# Designing a Minibinder Against a ParB/Sulfiredoxin Domain-Containing Protein

The target is a ParB/Sulfiredoxin domain-containing protein from Candidatus Poseidoniales, and the binder is a minibinder of 64 residues.

Target sequence: MGIDAYMMSNLPPINNSELFSNGDMEWSLINIDILLPHEETIPTRLQEMREKLVKQGFFHKPILIDKTTKTILDGHHKYRASIELNLNLIPVIEVEYLNNDNIKLELWPWSDFSNVTKQDVLLWAQSHRLYPPKTTRHTVDFLIPRIRIPLADLANSITI

Starting design, the first baseline: MEEDEFKAFLYYYLELLREFEAAGGSYREFRKAWREFVRENSDEVDRYIEAAERRQRRRARRRQ

Structure prediction before any mutation:
């Protein structure tokens, strides 16, 4: 398969315009198995997150993903904990990640990386590669809604 | 040039996803097929990843 032949001619727009207004950000439930992580978790924080979810019994804050690729931008510990709890659905906020100034990518100063782009984040995820923990930081200029979704509702799928 | 090829690799993924959806496929089926594609082409993908990592690595601090 010649990747080179495809790469030079295919630059379609991914999405360039859909911003929710401040305070009106919508969230949805998505099948967790279509999500792509881009960053490793920290084992002790993953365990703490899993225990917190079980103790609370509710999912209180959606994770942030790219709408087009389903790449996780923020919320890797919640994502991984949800998998370990056998949840089938996860609450998400979908954003148009590329060409969207309302989503900022920054790098933690202690990381080994200093020049990671949004395209790189998506390329890592689609290539099934993970950055070390605490490499990227995504911030948004809109309010993340507080939610209260019982974990039982997120585990509602029955395999037949 | 390797960086430009790597970005085009991302857009190739997006184009295939669009075509798969237009044909009535599911994200789950696409993801399985794509994982298989990456595995079958791992040497080429690894070379692109390694080239991108060289650009991304933190440089020694020289000027403040």

The structures, and the direction of every change in binding, are computed predictions that no measurement has confirmed.

## 1. L10->E, R55->Y, R58->G

L10, on the binder's first helix, lies against target L122 and Q126. The other two replacements are on the second helix. The R55 side chain hydrogen-bonds to the backbone of target N115 and forms a salt bridge with target D120. R58 lies along target D112, F113 and S114 and hydrogen-bonds to the backbone there.

The design comes out far behind in the prediction, and the baseline stays. The model finds no dependable placement for it, so there are no new contacts to read. A likely factor is charge: tyrosine at 55 cannot pair with D120, and glutamate at 10 brings a charge to a spot beside a leucine. The three replacements cannot be judged separately.

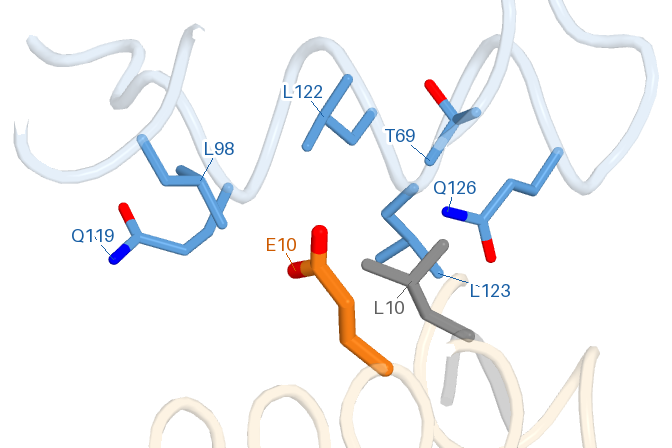
Close-up of L10->E near target T69, L98, Q119, L122, L123 and Q126, with the old side chain in gray, the new one in orange and the target's residues in blue. The close-ups each come from a single predicted structure, whose polar contacts are dashed; the text follows the consensus of the predictions, so the two can differ.

## 2. D46->P

D46 sits in the middle of the binder's second helix, where its negative charge forms a salt bridge with target R129. Proline is the only replacement.

By the model, this design is much less likely to bind, and the baseline is unchanged. Again no trustworthy pose emerges. Proline has no charge to offer R129 and also fits poorly inside a helix. Either property could explain the result, and this replacement does not separate them.

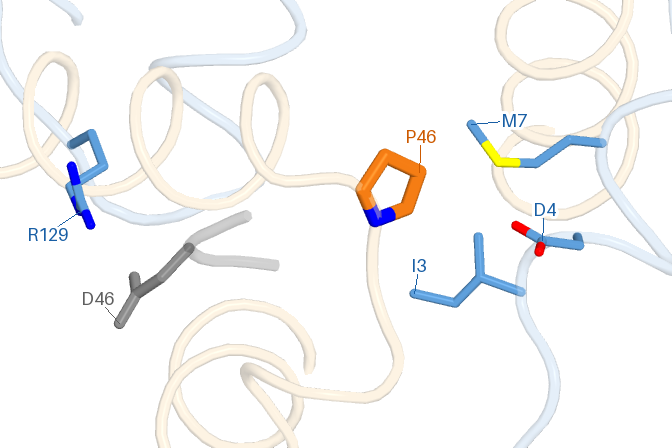
Close-up of D46->P, laid onto the earlier design's pose, near target I3, D4, M7 and R129.

## 3. L10->H

Position 10 returns, this time alone. In the baseline, L10 rests on target L122 and Q126. Histidine is also mid-sized, but it is polar and aromatic.

The design scores far above the baseline and replaces it. H10 now hydrogen-bonds to target Q126, while the contact with L122 disappears. The binder also shifts, and R31 loses its hydrogen bond to the backbone of target L35 and its contact with L36. The probable gain is polarity: histidine can answer the polar end of Q126, which leucine cannot.

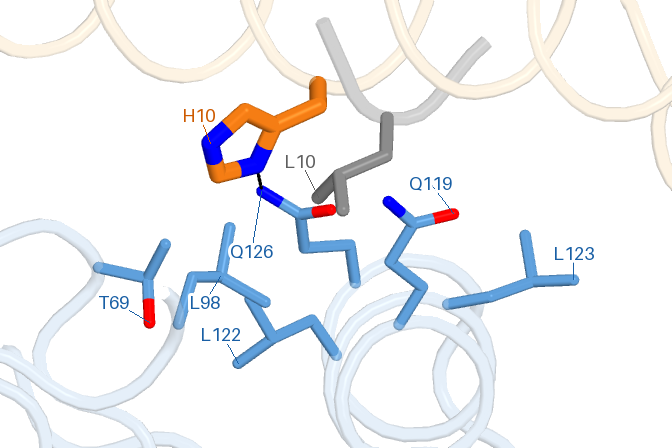
Close-up of L10->H near target T69, L98, Q119, L122, L123 and Q126.

## 4. L14->M, Q56->M

L14, on the first helix, touches target T68 and T69. Q56, on the second, is surrounded by target F113, N115, V116, D120, W124 and Y131. Its side chain hydrogen-bonds to D120 and Y131, and its backbone bonds to S114.

The modelled interaction gets weaker, so the baseline stays. M14 keeps T68 but loses T69. M56 still lies against most of its neighbors and keeps the backbone bonds to S114, but its hydrogen bonds to D120 and Y131 are gone. Methionine's nonpolar side chain cannot replace them, which is the likeliest reason, although L14->M may contribute.

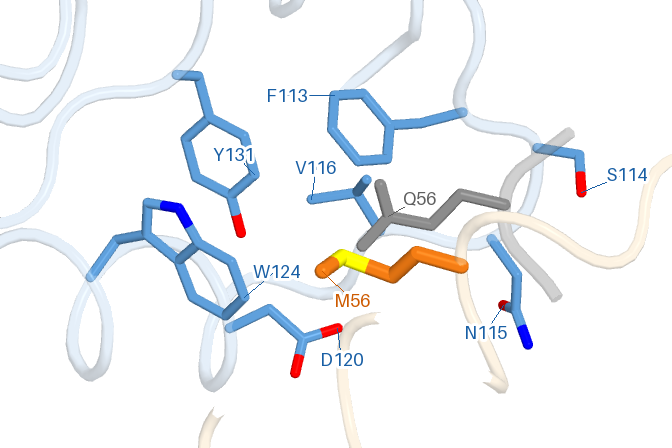
Close-up of Q56->M near target F113, S114, N115, V116, D120, W124 and Y131.

## 5. F6->A, I49->V

Both replacements make a nonpolar side chain smaller. F6, on the first helix, covers target Q119, L122 and L123. I49, on the second, lies against target L123, W124 and R129.

The design comes out ahead in the prediction and becomes the baseline. A6 still reaches Q119 and L123, and V49 keeps all three of its partners. The binder shifts: K7 gains Q119, H10 gains L122, and R31 gains a hydrogen bond to the backbone of target I34. In exchange, Y13 loses L36 and its hydrogen bond to the backbone of T69, and L14 loses T68. Less bulk may let the helices settle better, but the two replacements share the credit.

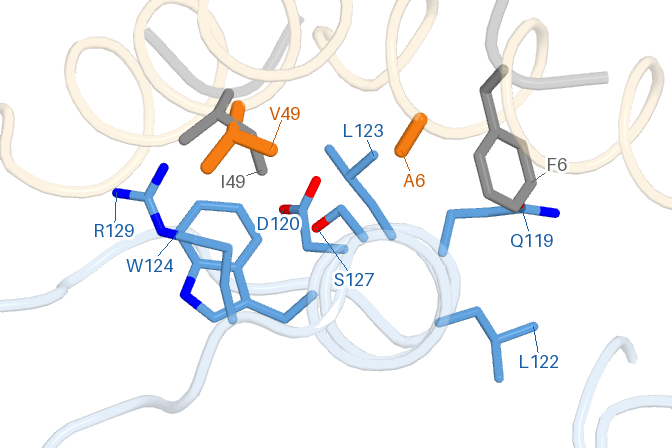
Close-up of F6->A and I49->V near target Q119, D120, L122, L123, W124, S127 and R129.

## 6. H10->Y, Y13->E, A60->N

H10 now touches target L98 and L122 and hydrogen-bonds to Q126. Y13, one turn further along the first helix, lies on target T69 and Q126. A60, near the end of the second helix, only grazes target S114.

This combination is computed to be strongly unfavorable, and the baseline holds. The model gives no reliable pose. One plausible cause is Y13->E, which swaps an aromatic ring for a charged side chain, but the other two replacements cannot be cleared.

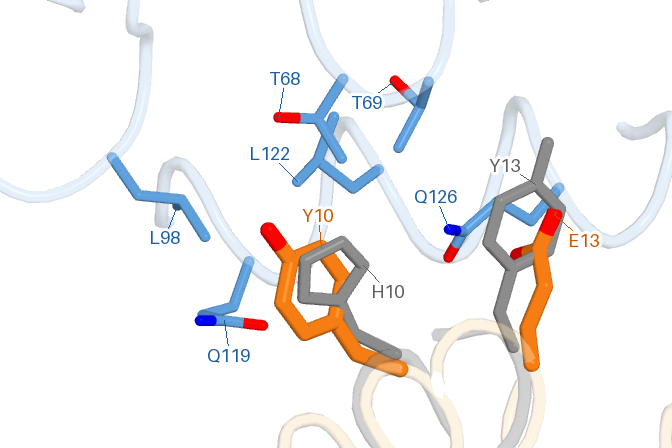
Close-up of H10->Y and Y13->E, laid onto the earlier design's pose, near target T68, T69, L98, Q119, L122 and Q126.

## 7. Y13->F, R59->E

Y13 still lies on target T69 and Q126, and phenylalanine differs from it only by lacking the hydroxyl. R59, late in the second helix, comes just within reach of target S114. Its replacement reverses the charge.

The design scores above the baseline and takes its place. F13 meets the same two residues as Y13, and E59 remains at the edge of S114. The binder shifts slightly in its contacts, with H10 losing L122. Nothing here accounts for the gain, and the two replacements are not separated.

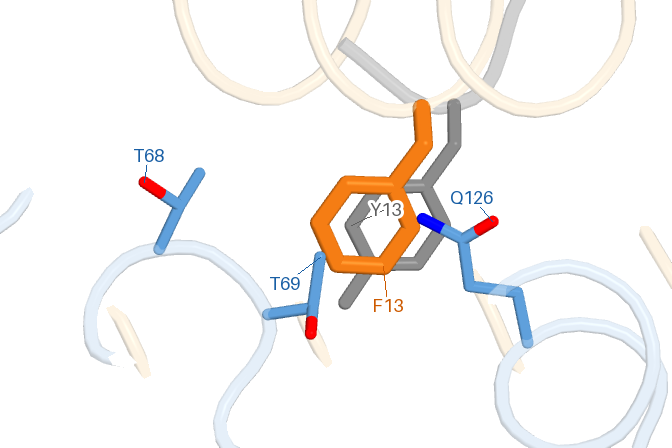
Close-up of Y13->F near target T68, T69 and Q126.

## 8. G25->F, R28->L, R31->I

G25, in the loop between the helices, has no steady contact with the target. R28, at the start of the second helix, hydrogen-bonds to target N31 and forms a salt bridge with target D33. R31 lies on target I34 and L36, and its side chain hydrogen-bonds to the backbone of I34.

By the model, the design is far less likely to bind, and the baseline remains. No pose can be relied on. The likely loss is in charge and polarity, since neither leucine nor isoleucine can supply what the two arginines did. The share due to each replacement is unknown.

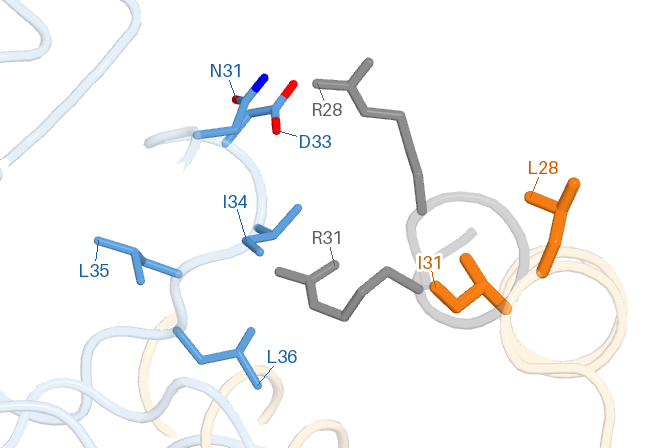
Close-up of R28->L and R31->I, laid onto the earlier design's pose, near target N31, D33, I34, L35 and L36.

## 9. E21->Q

E21 is near the end of the first helix and makes no lasting contact with the target. Glutamine is nearly the same size but carries no charge.

The prediction is essentially level, so the baseline is kept. Q21 makes no steady contact either, and the only difference is that R28 now also touches target I34. A small effect is what one would expect from a residue outside the interface.

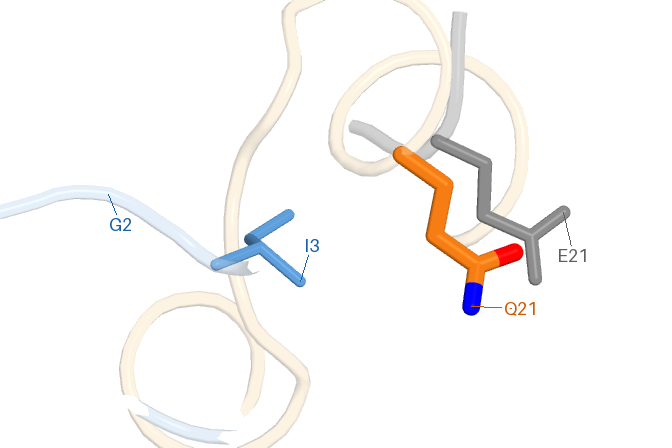
Close-up of E21->Q near target G2 and I3.

## 10. F13->N, R31->K

F13 lies on target T69 and Q126. R31 touches target I34 and L36 and hydrogen-bonds to the backbone of I34. Asparagine is small and polar, while lysine keeps arginine's positive charge.

The design falls far below the baseline, which stays. N13 hydrogen-bonds to Q126 but no longer touches T69. K31 keeps I34 and L36, and its hydrogen bond moves to the backbone of T69. Contacts even appear elsewhere, from H10 to L122 and from R28 to T159. The loss of the aromatic ring at 13 is a reasonable suspect, though R31->K may matter too.

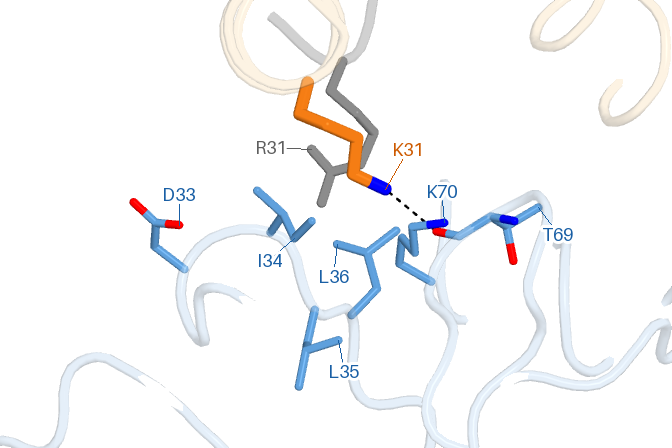
Close-up of R31->K near target D33, I34, L35, L36, T69 and K70.

## 11. E3->N, F13->H, R31->W

E3, in the loop before the first helix, touches target T117 and hydrogen-bonds to it. F13 and R31 hold the same places as before, F13 on target T69 and Q126, R31 on target I34 and L36.

The modelled interaction becomes much weaker, and the baseline is retained. N3 loses T117 altogether. H13 hydrogen-bonds to Q126 but gives up T69, much as asparagine did. W31 keeps the bond to the backbone of I34 and adds contact with K70, while Y27 loses its hydrogen bond to the backbone of T69. The lost contacts at 3 and 13 probably outweigh the gain at 31, but the three effects are mixed.

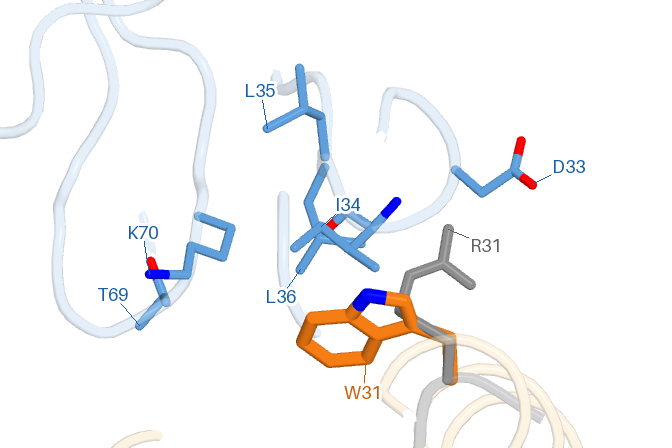
Close-up of R31->W, with the old binder laid onto the new pose, near target D33, I34, L35, L36, T69 and K70.

## 12. F13->Y, L14->Y

The first replacement restores the hydroxyl at position 13, beside target T69 and Q126. The second puts a larger, aromatic side chain at 14, where leucine only brushes target T68.

The design comes out far behind, and the baseline does not change. Yet Y13 keeps both partners, Y14 makes fuller contact with T68, and H10 and E59 gain L122 and S114. The contacts do not explain the drop. The added bulk at 14 may be poorly accommodated, but that is only a guess.

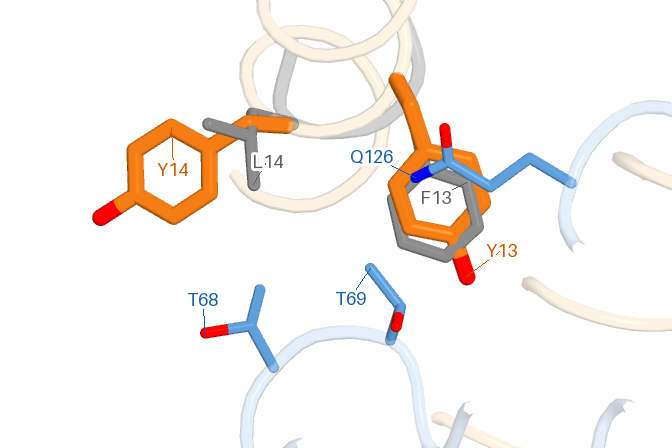
Close-up of F13->Y and L14->Y near target T68, T69 and Q126.

## 13. A6->L, Y27->I, R63->K

A6 touches target Q119 and L123. Y27, at the start of the second helix, lies on target I34 and K70, and its side chain hydrogen-bonds to the backbone of T69. R63, near the binder's end, barely reaches target S114.

The design is computed to be strongly unfavorable, so the baseline stands. L6 keeps both partners, but I27 retains only I34, and K63 touches nothing steadily. The pose shifts, and E3 and F9 lose contacts with T117 and S127. Isoleucine has neither tyrosine's ring nor its hydroxyl, a likely part of the loss, though the larger side chain at 6 could also contribute.

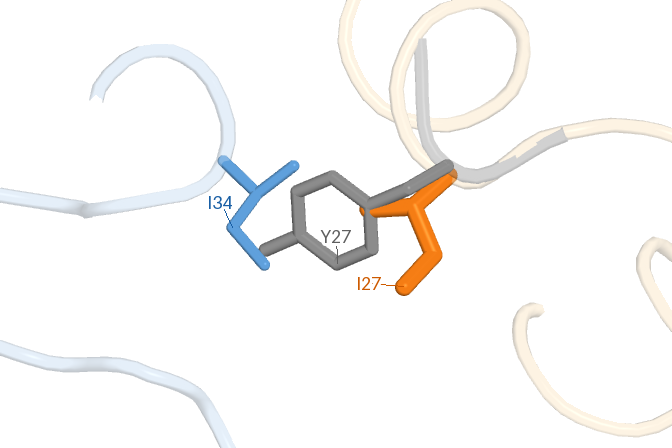
Close-up of Y27->I, with the old binder laid onto the new pose, near target I34.

## 14. E21->Q, G25->R, F37->W

None of these residues has a steady contact with the target. E21 is on the first helix, G25 in the connecting loop and F37 on the second helix.

The design scores above the baseline and replaces it. The new side chains make no steady contact either. Instead, Y27 gains a hydrogen bond to the backbone of target T68, and R28 reaches T159. Since E21->Q alone changed almost nothing, the gain probably depends on G25->R, F37->W or the combination. How they would produce it is not visible in the contacts.

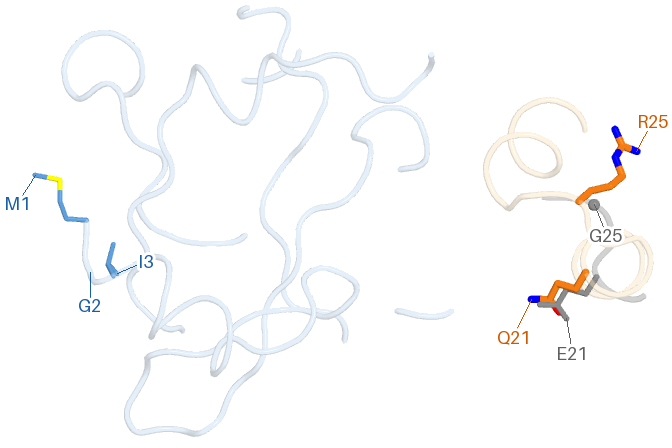
Close-up of E21->Q and G25->R near target M1, G2 and I3.

## 15. R18->A

R18 is on the first helix, away from the target. Alanine removes both its length and its charge.

The prediction barely moves, and the baseline is kept. R28 gains contact with target I34 but loses its hydrogen bond to N31 and its contact with T159. A18 touches nothing, so a neutral result is unsurprising.

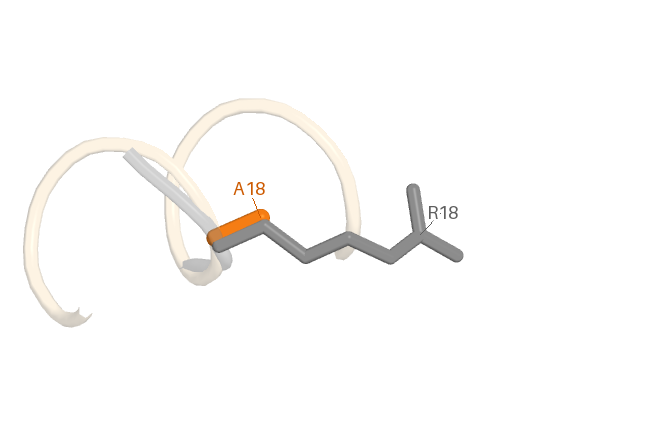
Close-up of R18->A, where no target residue is close enough to be drawn.

## 16. E5->P, F9->L, E44->L

E5, early in the first helix, sits near target D120, which has the same charge. F9 lies on target L123, Q126 and S127. E44, on the second helix, has no steady contact.

By the model, this design is much less likely to bind, and the baseline remains. P5 removes the like charge, but L9 keeps only L123. The pose shifts, E3 loses T117 and A6 loses Q119, while new contacts at F13, L14 and Y27 do not compensate. Leucine lacks the aromatic ring that helped F9 cover three residues, a probable factor among several.

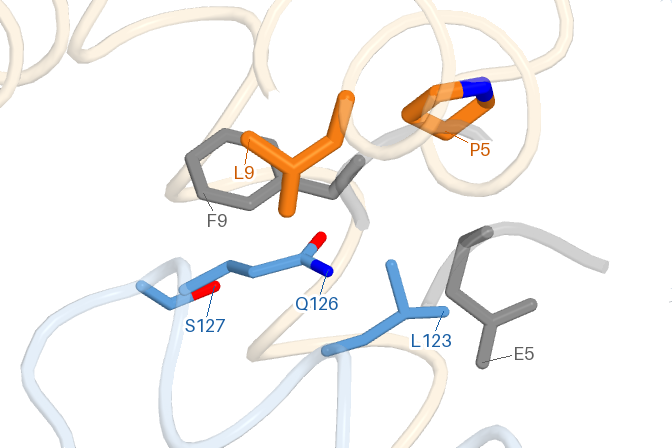
Close-up of E5->P and F9->L, with the old binder laid onto the new pose, near target L123, Q126 and S127.

## 17. H10->R, F13->L

H10 touches target L98 and Q119 and hydrogen-bonds to Q126. F13 lies on target T69 and Q126. Arginine adds length and a positive charge, while leucine stays nonpolar but loses the ring.

The design scores far below the baseline, which is kept. R10 does gain a salt bridge with target D120, along with contacts to Q119 and L123, but it gives up Q126. L13 has no steady contact at all. The pose shifts, and E3 and A6 lose T117 and Q119. The new charge pair evidently does not make up for these losses, and the missing ring at 13 is a likely contributor.

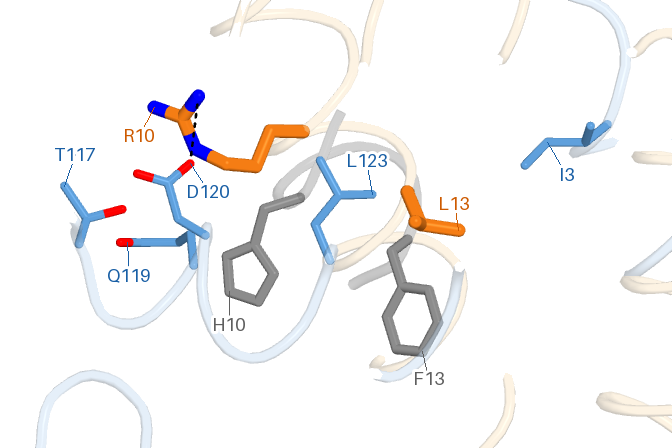
Close-up of H10->R and F13->L, with the old binder laid onto the new pose, near target I3, T117, Q119, D120 and L123.

## The best design

The best design overall is the one from section 14, predicted to be far better than the start. It combines F6->A, L10->H, Y13->F, E21->Q, G25->R, F37->W, I49->V and R59->E.

Final design: MEEDEAKAFHYYFLELLREFQAAGRSYREFRKAWREWVRENSDEVDRYVEAAERRQRREARRRQ

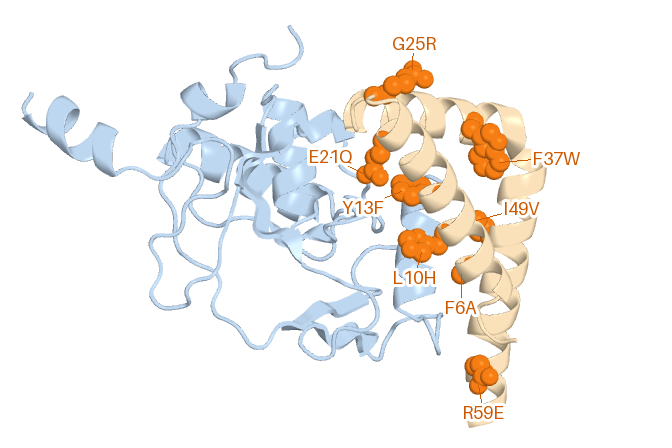
The whole final complex, with the target in pale blue, the binder in pale orange and the side chains that differ from the start as orange spheres.

## What this target wants from a binder

The predictions favor a first helix that mixes polar and aromatic contacts. Position 10 has the clearest lesson: histidine, hydrogen-bonded to target Q126, beats leucine in a direct comparison. Glutamate, tyrosine and arginine there all appear in losing combinations. Position 13 favors an aromatic side chain against T69 and Q126, since asparagine, histidine, leucine and glutamate all accompany large losses. Phenylalanine seems preferable to tyrosine, though never in isolation. Position 9 also appears to want its phenylalanine, and position 6 a small side chain.

On the second helix, the predictions favor polar and charged partners at the edges: R28 for target D33, D46 for R129, R55 for D120, and Q56 for D120 or Y131. Y27 and R31 also look worth keeping beside I34, although their replacements were always tested in company. Valine at 49 is enough against L123 and W124.

What to avoid is proline at 46, the loss of charge pairing at 28 and 55, and a nonpolar side chain at 56. Positions 18 and 21, away from the interface, tolerate change. The broader lesson is that a new contact is not a gain in itself: several designs acquire hydrogen bonds, or even a salt bridge, and are still predicted to bind less well.